Antibody Fv variants against a barnase inhibitor

A loop tyrosine, held between both antibody chains, marks the binding site on this barnase inhibitor from Bacteroidota. Beside it runs a helix rich in acidic residues. All structures and outcomes here are computed, not measured.

Target: MKKFTIKADNLTDWKSFHREFKNILGFPDYYGENMNAWIDCVDELTEDEQAVIHIENGKSMRETVPEILDAFLECSAFVNYRKIEAGENPSLLVSLGF

Starting Fv: VH: QVQLQESGPGLVKPSETLSLTCTVSGFSSKRFYIHWVRQAPGKGLEWLGVIEHDGDTYYNTPFTSRLTISVDTSKNQFSLKLSSVTAADTAVYYCARNQPTSFVHWGQGTLVTVSS VL: EIVLTQSPDFQSVTPKEKVTITCRASQSVGNRFHWYQQKPDQSPKLLIKHATILQSGIPSRFSGSGSGTDFTLTINSLEAEDAATYYCQQTLQIPWTFGQGTKLEIK

Predicted structure:
Amino acid sequence: MKKFTIKADNLTDWKSFHREFKNILGFPDYYGENMNAWIDCVDELTEDEQAVIHIENGKSMRETVPEILDAFLECSAFVNYRKIEAGENPSLLVSLGF
Amino acid sequence: QVQLQESGPGLVKPSETLSLTCTVSGFSSKRFYIHWVRQAPGKGLEWLGVIEHDGDTYYNTPFTSRLTISVDTSKNQFSLKLSSVTAADTAVYYCARNQPTSFVHWGQGTLVTVSS
Amino acid sequence: EIVLTQSPDFQSVTPKEKVTITCRASQSVGNRFHWYQQKPDQSPKLLIKHATILQSGIPSRFSGSGSGTDFTLTINSLEAEDAATYYCQQTLQIPWTFGQGTKLEIK
Repeated sequence: MKKFTIKADNLTDWKSFHREFKNILGFPDYYGENMNAWIDCVDELTEDEQAVIHIENGKSMRETVPEILDAFLECSAFVNYRKIEAGENPSLLVSLGF
Repeated sequence: QVQLQESGPGLVKPSETLSLTCTVSGFSSKRFYIHWVRQAPGKGLEWLGVIEHDGDTYYNTPFTSRLTISVDTSKNQFSLKLSSVTAADTAVYYCARNQPTSFVHWGQGTLVTVSS
Repeated sequence: EIVLTQSPDFQSVTPKEKVTITCRASQSVGNRFHWYQQKPDQSPKLLIKHATILQSGIPSRFSGSGSGTDFTLTINSLEAEDAATYYCQQTLQIPWTFGQGTKLEIK
């Protein structure tokens, strides 16, 4: 299982969100910096192995960047949903910092 | 499991267009990236370009005028077309799948010979 | 374009020995750097991703080290099945590029 840790302190706007995920999760340089591209890259990352994305202090995002947190959770769920629709197991776990 | 398979004619005449298909199976995403890489006989690996399933492409600089990579998402099929070929384009052509930047999955490769 | 230069181009080695292959990038690529093995008439196979991470299913005698511009692939206690050509790759920026290859033969 792959484990990625991202600090909520580094997720202050859409630009920093995409940059942080690109750097930590290792997305390609042609990454389009939008949530459709995010879904595709995370789907690629979890094709052969499950992954955990852990957001340290992630609950603070509800106050600082609620739209980004919502998109992150919704798109994470969608990655799993597409795998289930194809007859596969869900492959992505998320954690907001306990 | 992700599986990739290249197909196409093994022989192409000079000045004509080389045309290949990569068929992909074994993953759930309607959104994915496929790369093309080639290897001339006895030579190293050369990255040609990448396409995502909705059509965005990025090509290696020497090929920007001759290379077209395309996708038919309803069939999970990717195509490569290389126009105006010469003997220098004789190679084994691979399609490959990144995760997220390493090529974990490769097709078996298909040899294309450019000869009159 | 980022050029990768491998050393040596060719090496003949005895089984059980330690083998080192190096790759130098013309500019820093961080950890956007990978190693592949290719046996004759086969597709390349990923060995090491992100400079140091062993790919699932690859024997533990393979390891990678380095960061930035200088990278090393190490094979501890070489086995006969390791006779192959080895390639480094950078994926920091398009065009993605490979080193010229290092061919290992068994004495």

Numbering is sequential along each chain. The tyrosine is target Tyr30, initially surrounded by heavy-chain Tyr33, His35, Val50 and Tyr58 and light-chain Ile94 and Trp96, while CDR-H3 reaches target Glu44, Glu47 and Asp48. Each variant is compared with its parent, the best design up to that point.

Variant 1. Heavy-chain p.Asn98Pro replaces a CDR-H3 asparagine that hydrogen-bonds to target Glu44. If this substitution is made, the Fv is predicted to bind better, and it becomes the parent. Proline only grazes target Tyr30 and Glu44, but heavy-chain His53 and Arg97 now rest against target Asp40 and Glu47, respectively. The rigid ring may shape the loop to its neighbours' advantage.

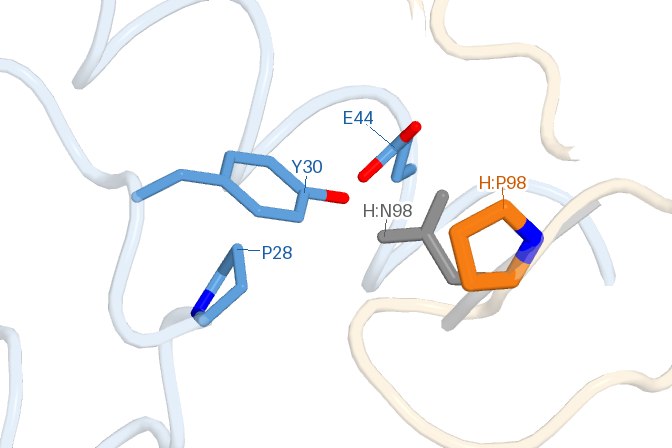
Heavy-chain p.Asn98Pro, with the old side chain gray, the new one orange, and target Pro28, Tyr30 and Glu44 blue. Throughout, dashed lines are the polar contacts of just the one model drawn; the text counts only contacts that most of the models share.

Variant 2. Heavy-chain p.Pro98Lys puts a long, positive side chain where proline skims target Tyr30 and Glu44. Predicted affinity after the substitution: greatly reduced, so proline stays. The complex cannot be modelled reliably, leaving no contacts to interpret. Lysine may be too large here, or may let the loop lose its shape.

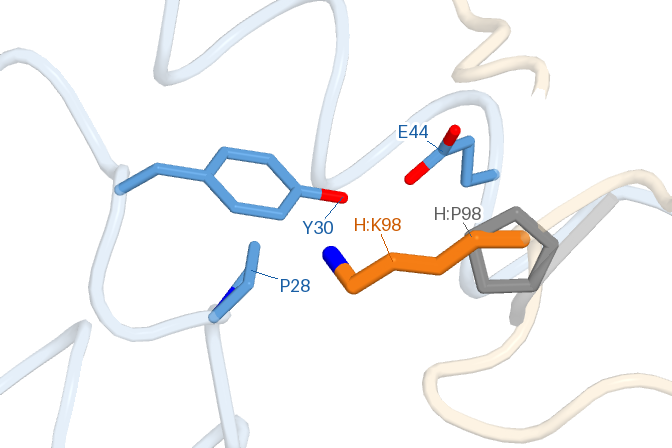
Heavy-chain p.Pro98Lys, laid onto the parent's pose, with target Pro28, Tyr30 and Glu44.

Variant 3. Light-chain p.Leu92Phe enlarges a CDR-L3 residue in marginal contact with target Asp29. Given this change, the variant is expected to roughly equal the parent in binding, and it is set aside. Phenylalanine makes the same faint contact, suggesting that the added bulk finds no target surface to cover.

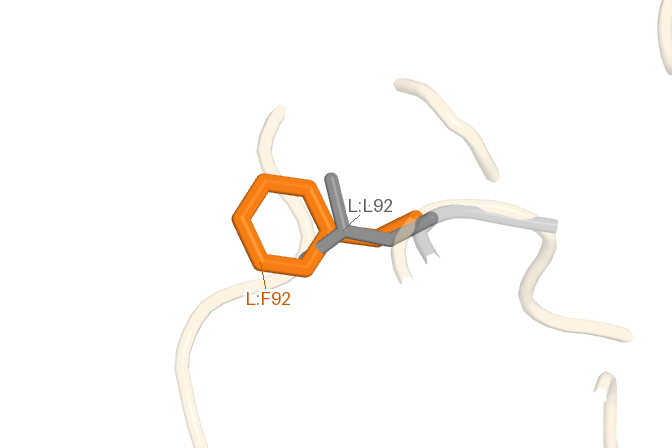
Light-chain p.Leu92Phe, with no target residue near enough to draw.

Variant 4. Light-chain p.Thr91Val swaps a hydroxyl for a methyl group at a CDR-L3 position with no consistent target contact. With valine in place, the Fv is predicted to bind better, and the substitution is kept. Valine only brushes target Asp29, so contacts do not explain the gain. Better packing within the antibody is one possibility.

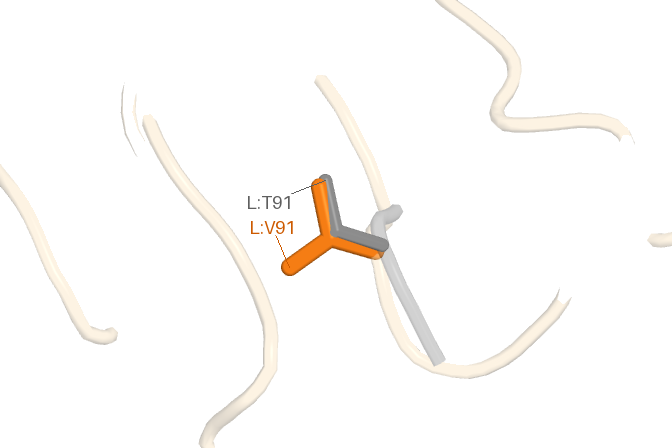
Light-chain p.Thr91Val, with no target residue within drawing range.

Variant 5. Heavy-chain p.Ser28Arg lengthens a CDR-H1 residue that just reaches target Ala86. Predicted affinity: essentially unchanged, and serine stays. Arginine forms a salt bridge with target Glu88, hydrogen-bonds to the backbone of target Glu47 and lies against target Lys83. Repulsion from that lysine may cancel the benefit.

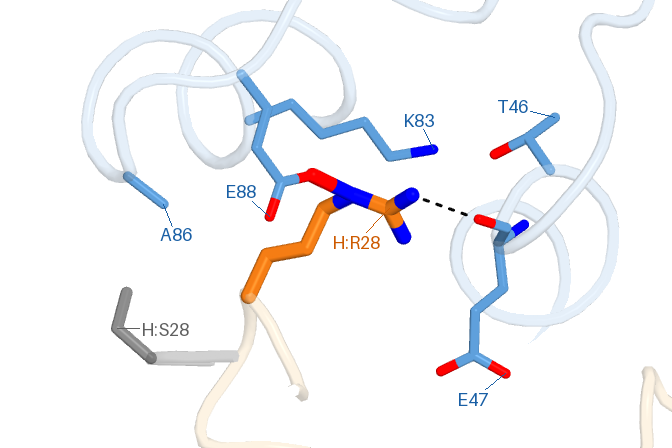
Heavy-chain p.Ser28Arg near target Glu47, Lys83, Ala86 and Glu88.

Variant 6. Heavy-chain p.Glu52Thr removes a CDR-H2 carboxylate that grazes target Tyr30 and, in the starting design, lies near target Asp40. Given this substitution, the variant is expected to surpass the parent in binding, and it takes over. Threonine has no persistent target contact, but heavy-chain Tyr33 gains a hydrogen bond to target Asp40 and heavy-chain Pro100 meets target Glu44. Relief of repulsion from the acidic helix is the likely reason.

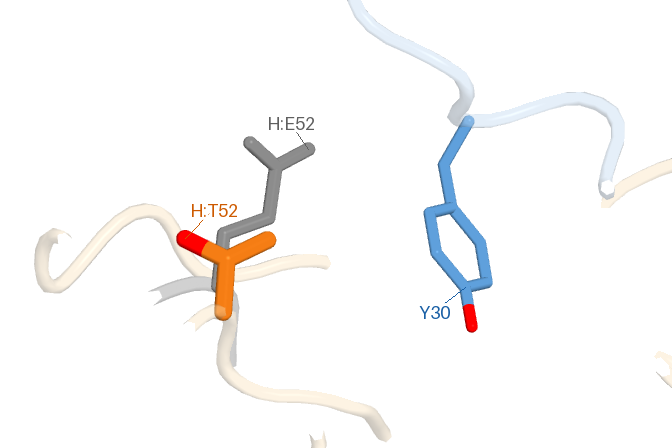
Heavy-chain p.Glu52Thr beside target Tyr30.

Variant 7. Heavy-chain p.Tyr33Arg replaces a CDR-H1 ring that lies against target Tyr30, Asp40 and Glu44 and hydrogen-bonds to the aspartate. If arginine goes here, the Fv is predicted to bind about equally well, so the parent stands. Arginine still touches target Tyr30 and forms a salt bridge with target Glu44, but heavy-chain Ser29 loses its bond to target Arg82. The exchange of polar contacts appears roughly even.

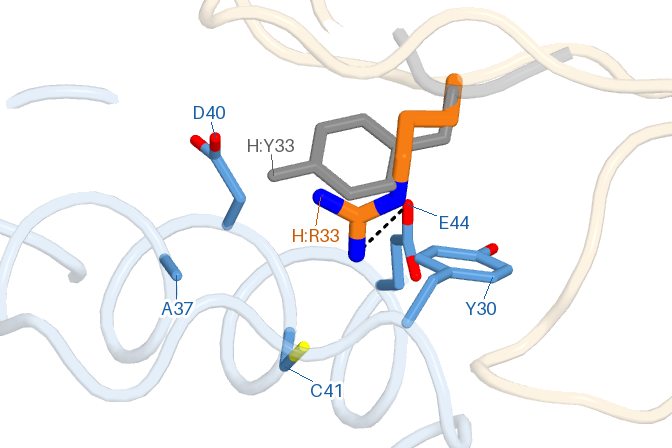
Heavy-chain p.Tyr33Arg with target Tyr30, Asp40 and Glu44.

Variant 8. Heavy-chain p.Pro100Leu alters a CDR-H3 residue resting on target Phe27, Pro28, Glu44 and Leu45. Predicted affinity after the substitution: improved, and leucine is carried forward. Its side chain settles among target Phe27, Cys41 and Leu45, while its backbone hydrogen-bonds to target Glu44. Leucine probably fills this hydrophobic patch more fully, and it has a backbone NH that proline lacks. Elsewhere, heavy-chain His53 replaces heavy-chain Tyr33 as a hydrogen-bond partner of target Asp40.

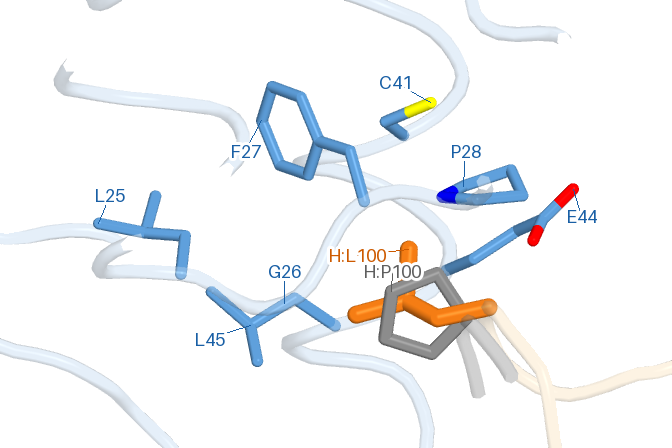
Heavy-chain p.Pro100Leu among target Phe27, Pro28, Cys41, Glu44 and Leu45.

Variant 9. Heavy-chain p.Leu100Met puts an unbranched side chain where leucine meets target Phe27, Cys41 and Leu45. Given this change, the variant is expected to fall short of the parent in binding, and it is dropped. Methionine covers the same patch and also reaches target Gly26 and Glu44, but that glutamate loses its hydrogen bonds to this position's backbone and to heavy-chain His53. The longer, more flexible side chain may fit less precisely.

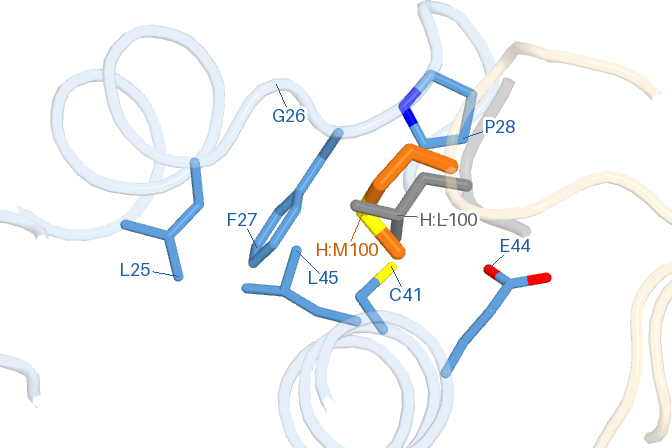
Heavy-chain p.Leu100Met among target Gly26, Phe27, Cys41, Glu44 and Leu45.

Variant 10. Heavy-chain p.Leu100Asn offers leucine's hydrophobic partners a polar side chain of similar shape. Predicted affinity: reduced, so leucine remains. Asparagine hydrogen-bonds to target Glu44 and the backbone of target Cys41 but no longer rests on target Leu45. Heavy-chain His53, Asp54 and Gln99 also lose hydrogen bonds. The new bonds probably fail to repay the cost of burying an amide in a nonpolar patch.

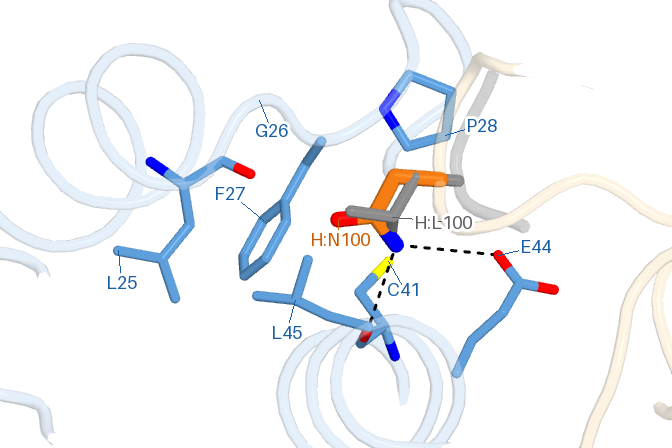
Heavy-chain p.Leu100Asn among target Phe27, Pro28, Cys41, Glu44 and Leu45.

Variant 11. Light-chain p.Gln93Lys adds positive charge at a CDR-L3 position that skims target Asp29. If this substitution is made, the Fv is predicted to bind about as well as before, and glutamine is retained. Lysine remains in glancing contact and forms no salt bridge. A nearby opposite charge seems to offer little without close pairing.

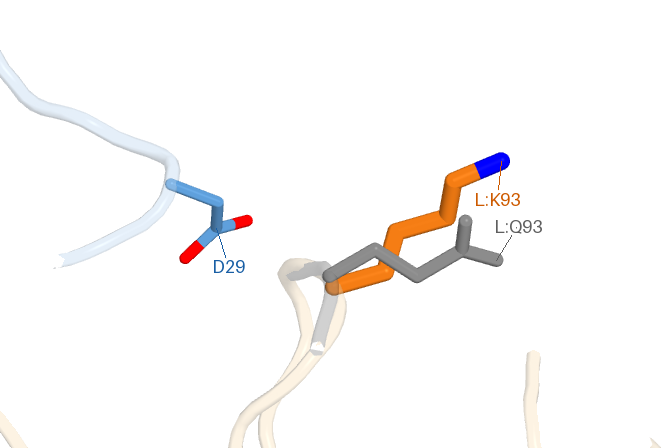
Light-chain p.Gln93Lys beside target Asp29.

Variant 12. Heavy-chain p.Ser28Leu puts a hydrophobic side chain where serine brushes target Ala86. Given this change, the variant is expected to roughly match the parent in binding, and it is not kept. Leucine lies against target Lys83, Ala86 and Glu88, while target Asp40 trades heavy-chain His53 for Tyr33. As with arginine, added contact here seems to count for little, perhaps because the position is peripheral.

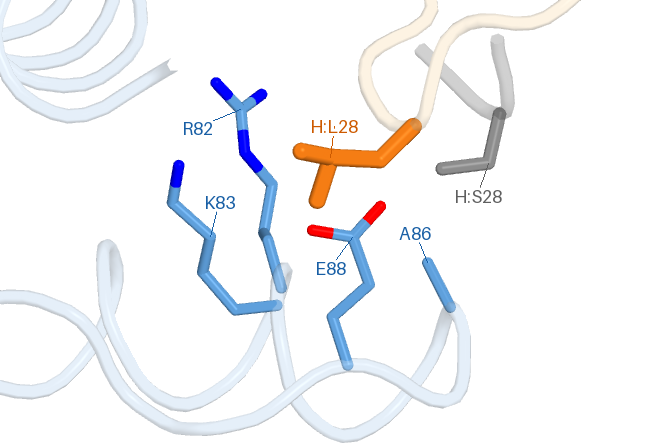
Heavy-chain p.Ser28Leu, with the parent laid onto the new pose, near target Arg82, Lys83, Ala86 and Glu88.

Variant 13. Heavy-chain p.Tyr33Arg returns, now in a parent carrying heavy-chain Leu100, where the ring touches only target Tyr30. Predicted affinity: about unchanged, and the parent stands. Arginine keeps that contact and again pairs with target Glu44, but heavy-chain His53 loses its hydrogen bonds to target Asp40 and Glu44. The arginine and histidine may compete for the same acidic surface.

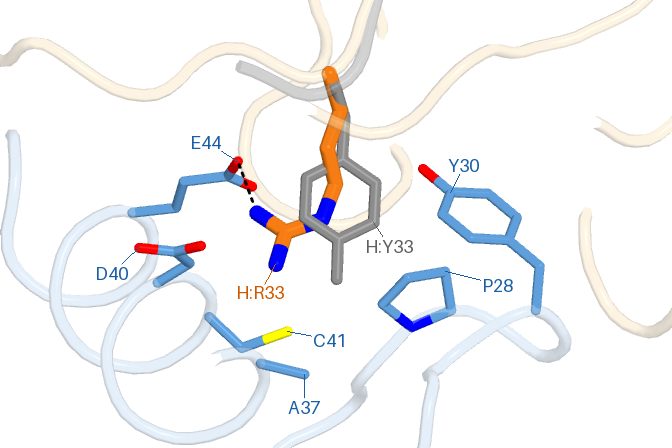
Heavy-chain p.Tyr33Arg with target Pro28, Tyr30, Asp40 and Glu44.

Variant 14. Heavy-chain p.Tyr33Ala trims that same side chain, next to target Tyr30, to a methyl group. With alanine there, the variant is expected to surpass the parent in binding, and it becomes the new parent. Alanine still touches target Tyr30. Heavy-chain Arg31, Leu100 and His105 gain contacts with target Asn36, Glu44 and Glu47, respectively, although heavy-chain His53 loses its bond to target Asp40. A small residue may let the surrounding loops settle in a way that tyrosine and arginine do not.

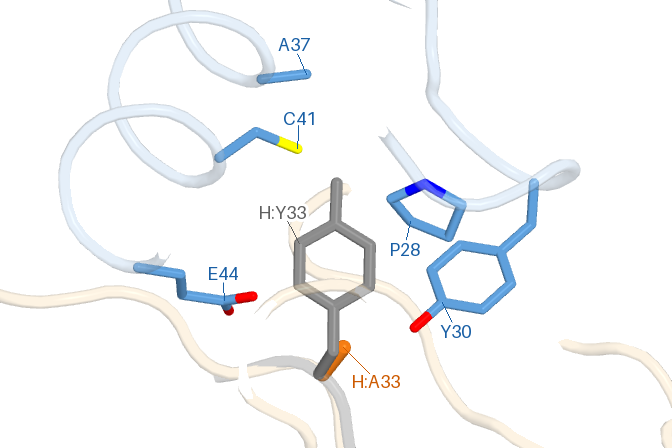
Heavy-chain p.Tyr33Ala with target Tyr30, Ala37, Cys41 and Glu44.

Variant 15. Heavy-chain p.Gln99Lys replaces a CDR-H3 glutamine that hydrogen-bonds to target Asp48 and the backbone of target Glu44. Given this substitution, binding is expected to be about level with the parent's, and glutamine stays. Lysine runs along target Glu44, Leu45 and Glu47 and forms a salt bridge with target Glu49. However, heavy-chain Arg97 loses its salt bridge to target Glu44, as does light-chain Lys49 to target Asp48, which likely offsets the gain.

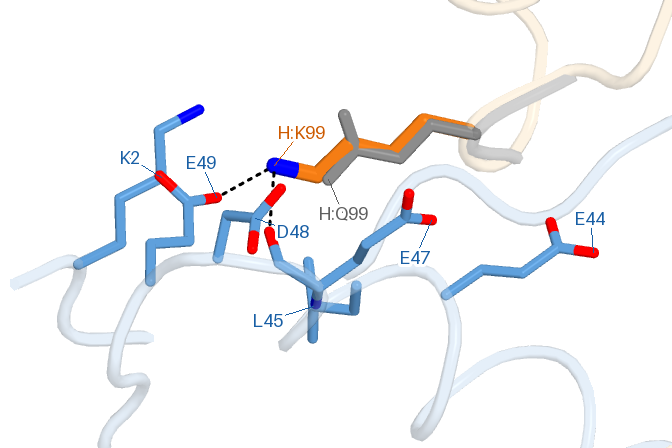
Heavy-chain p.Gln99Lys near target Glu44, Leu45, Glu47, Asp48 and Glu49.

Variant 16. Light-chain p.Arg32Thr shortens a CDR-L1 residue that rests on target Gly26 and hydrogen-bonds to the backbone of target Phe27. If threonine is substituted, the Fv is predicted to bind about equally well, and the parent is retained. Threonine makes no lasting target contact, which suggests that arginine's interactions here bring little net benefit.

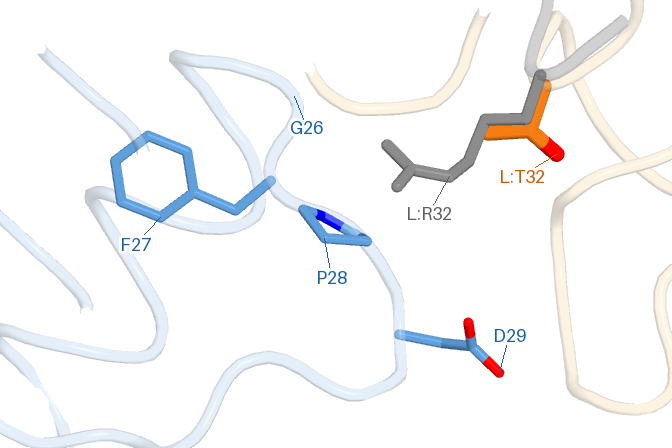
Light-chain p.Arg32Thr beside target Gly26, Phe27, Pro28 and Asp29.

Variant 17. Heavy-chain p.Lys30Val removes a CDR-H1 lysine that forms a salt bridge with target Asp43 and lies against target Arg82. Predicted affinity: essentially unchanged, so lysine stays. Valine only grazes the arginine, and the salt bridge is gone. That pairing may be worth little with a positive target residue so close.

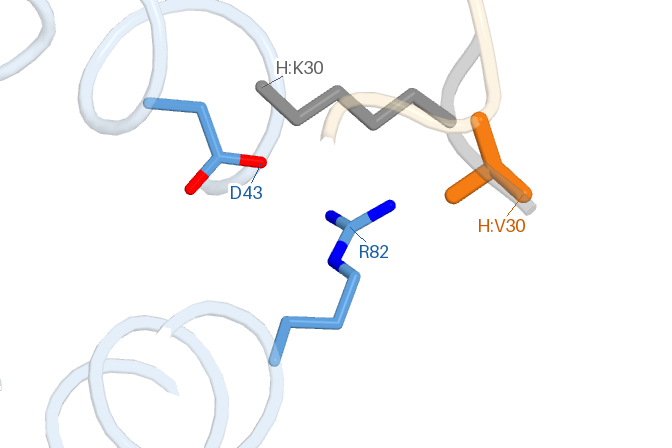
Heavy-chain p.Lys30Val beside target Asp43 and Arg82.

The best design overall is variant 14, which carries heavy-chain p.Tyr33Ala + p.Glu52Thr + p.Asn98Pro + p.Pro100Leu and light-chain p.Thr91Val. It is predicted to bind far better than the starting Fv, and its interface is modelled with confidence.

Final Fv: VH: QVQLQESGPGLVKPSETLSLTCTVSGFSSKRFAIHWVRQAPGKGLEWLGVITHDGDTYYNTPFTSRLTISVDTSKNQFSLKLSSVTAADTAVYYCARPQLTSFVHWGQGTLVTVSS VL: EIVLTQSPDFQSVTPKEKVTITCRASQSVGNRFHWYQQKPDQSPKLLIKHATILQSGIPSRFSGSGSGTDFTLTINSLEAEDAATYYCQQVLQIPWTFGQGTKLEIK

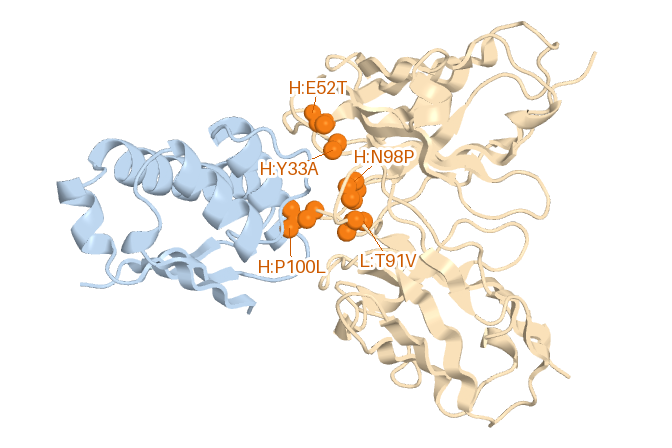
The final complex, with the target pale blue, the Fv pale orange and the side chains that differ from the start as orange spheres.

The predictions favor a binder that encloses target Tyr30 and fills the hydrophobic patch of target Phe27, Cys41 and Leu45. Heavy-chain His35, Val50 and Tyr58 and light-chain Ile94 and Trp96 surround the tyrosine, though no variant tests them. For the patch, branched, nonpolar leucine at heavy-chain 100 is preferred over proline, methionine and asparagine. The models also favor small alanine at heavy-chain 33, neutral threonine at heavy-chain 52, rigid proline at heavy-chain 98 and valine at light-chain 91, all with modest direct contact.

Along the acidic surface, heavy-chain Arg31 pairs with target Asp40, heavy-chain Arg97 with target Glu44 and Glu47, and light-chain Lys49 with target Asp48. Further positive charge at heavy-chain 28, 33 or 99 or light-chain 93 brings no predicted gain, even where it makes a salt bridge. The predictions argue against a carboxylate at heavy-chain 52, a bulky side chain at heavy-chain 33, a polar one at heavy-chain 100 and, most strongly, lysine at heavy-chain 98.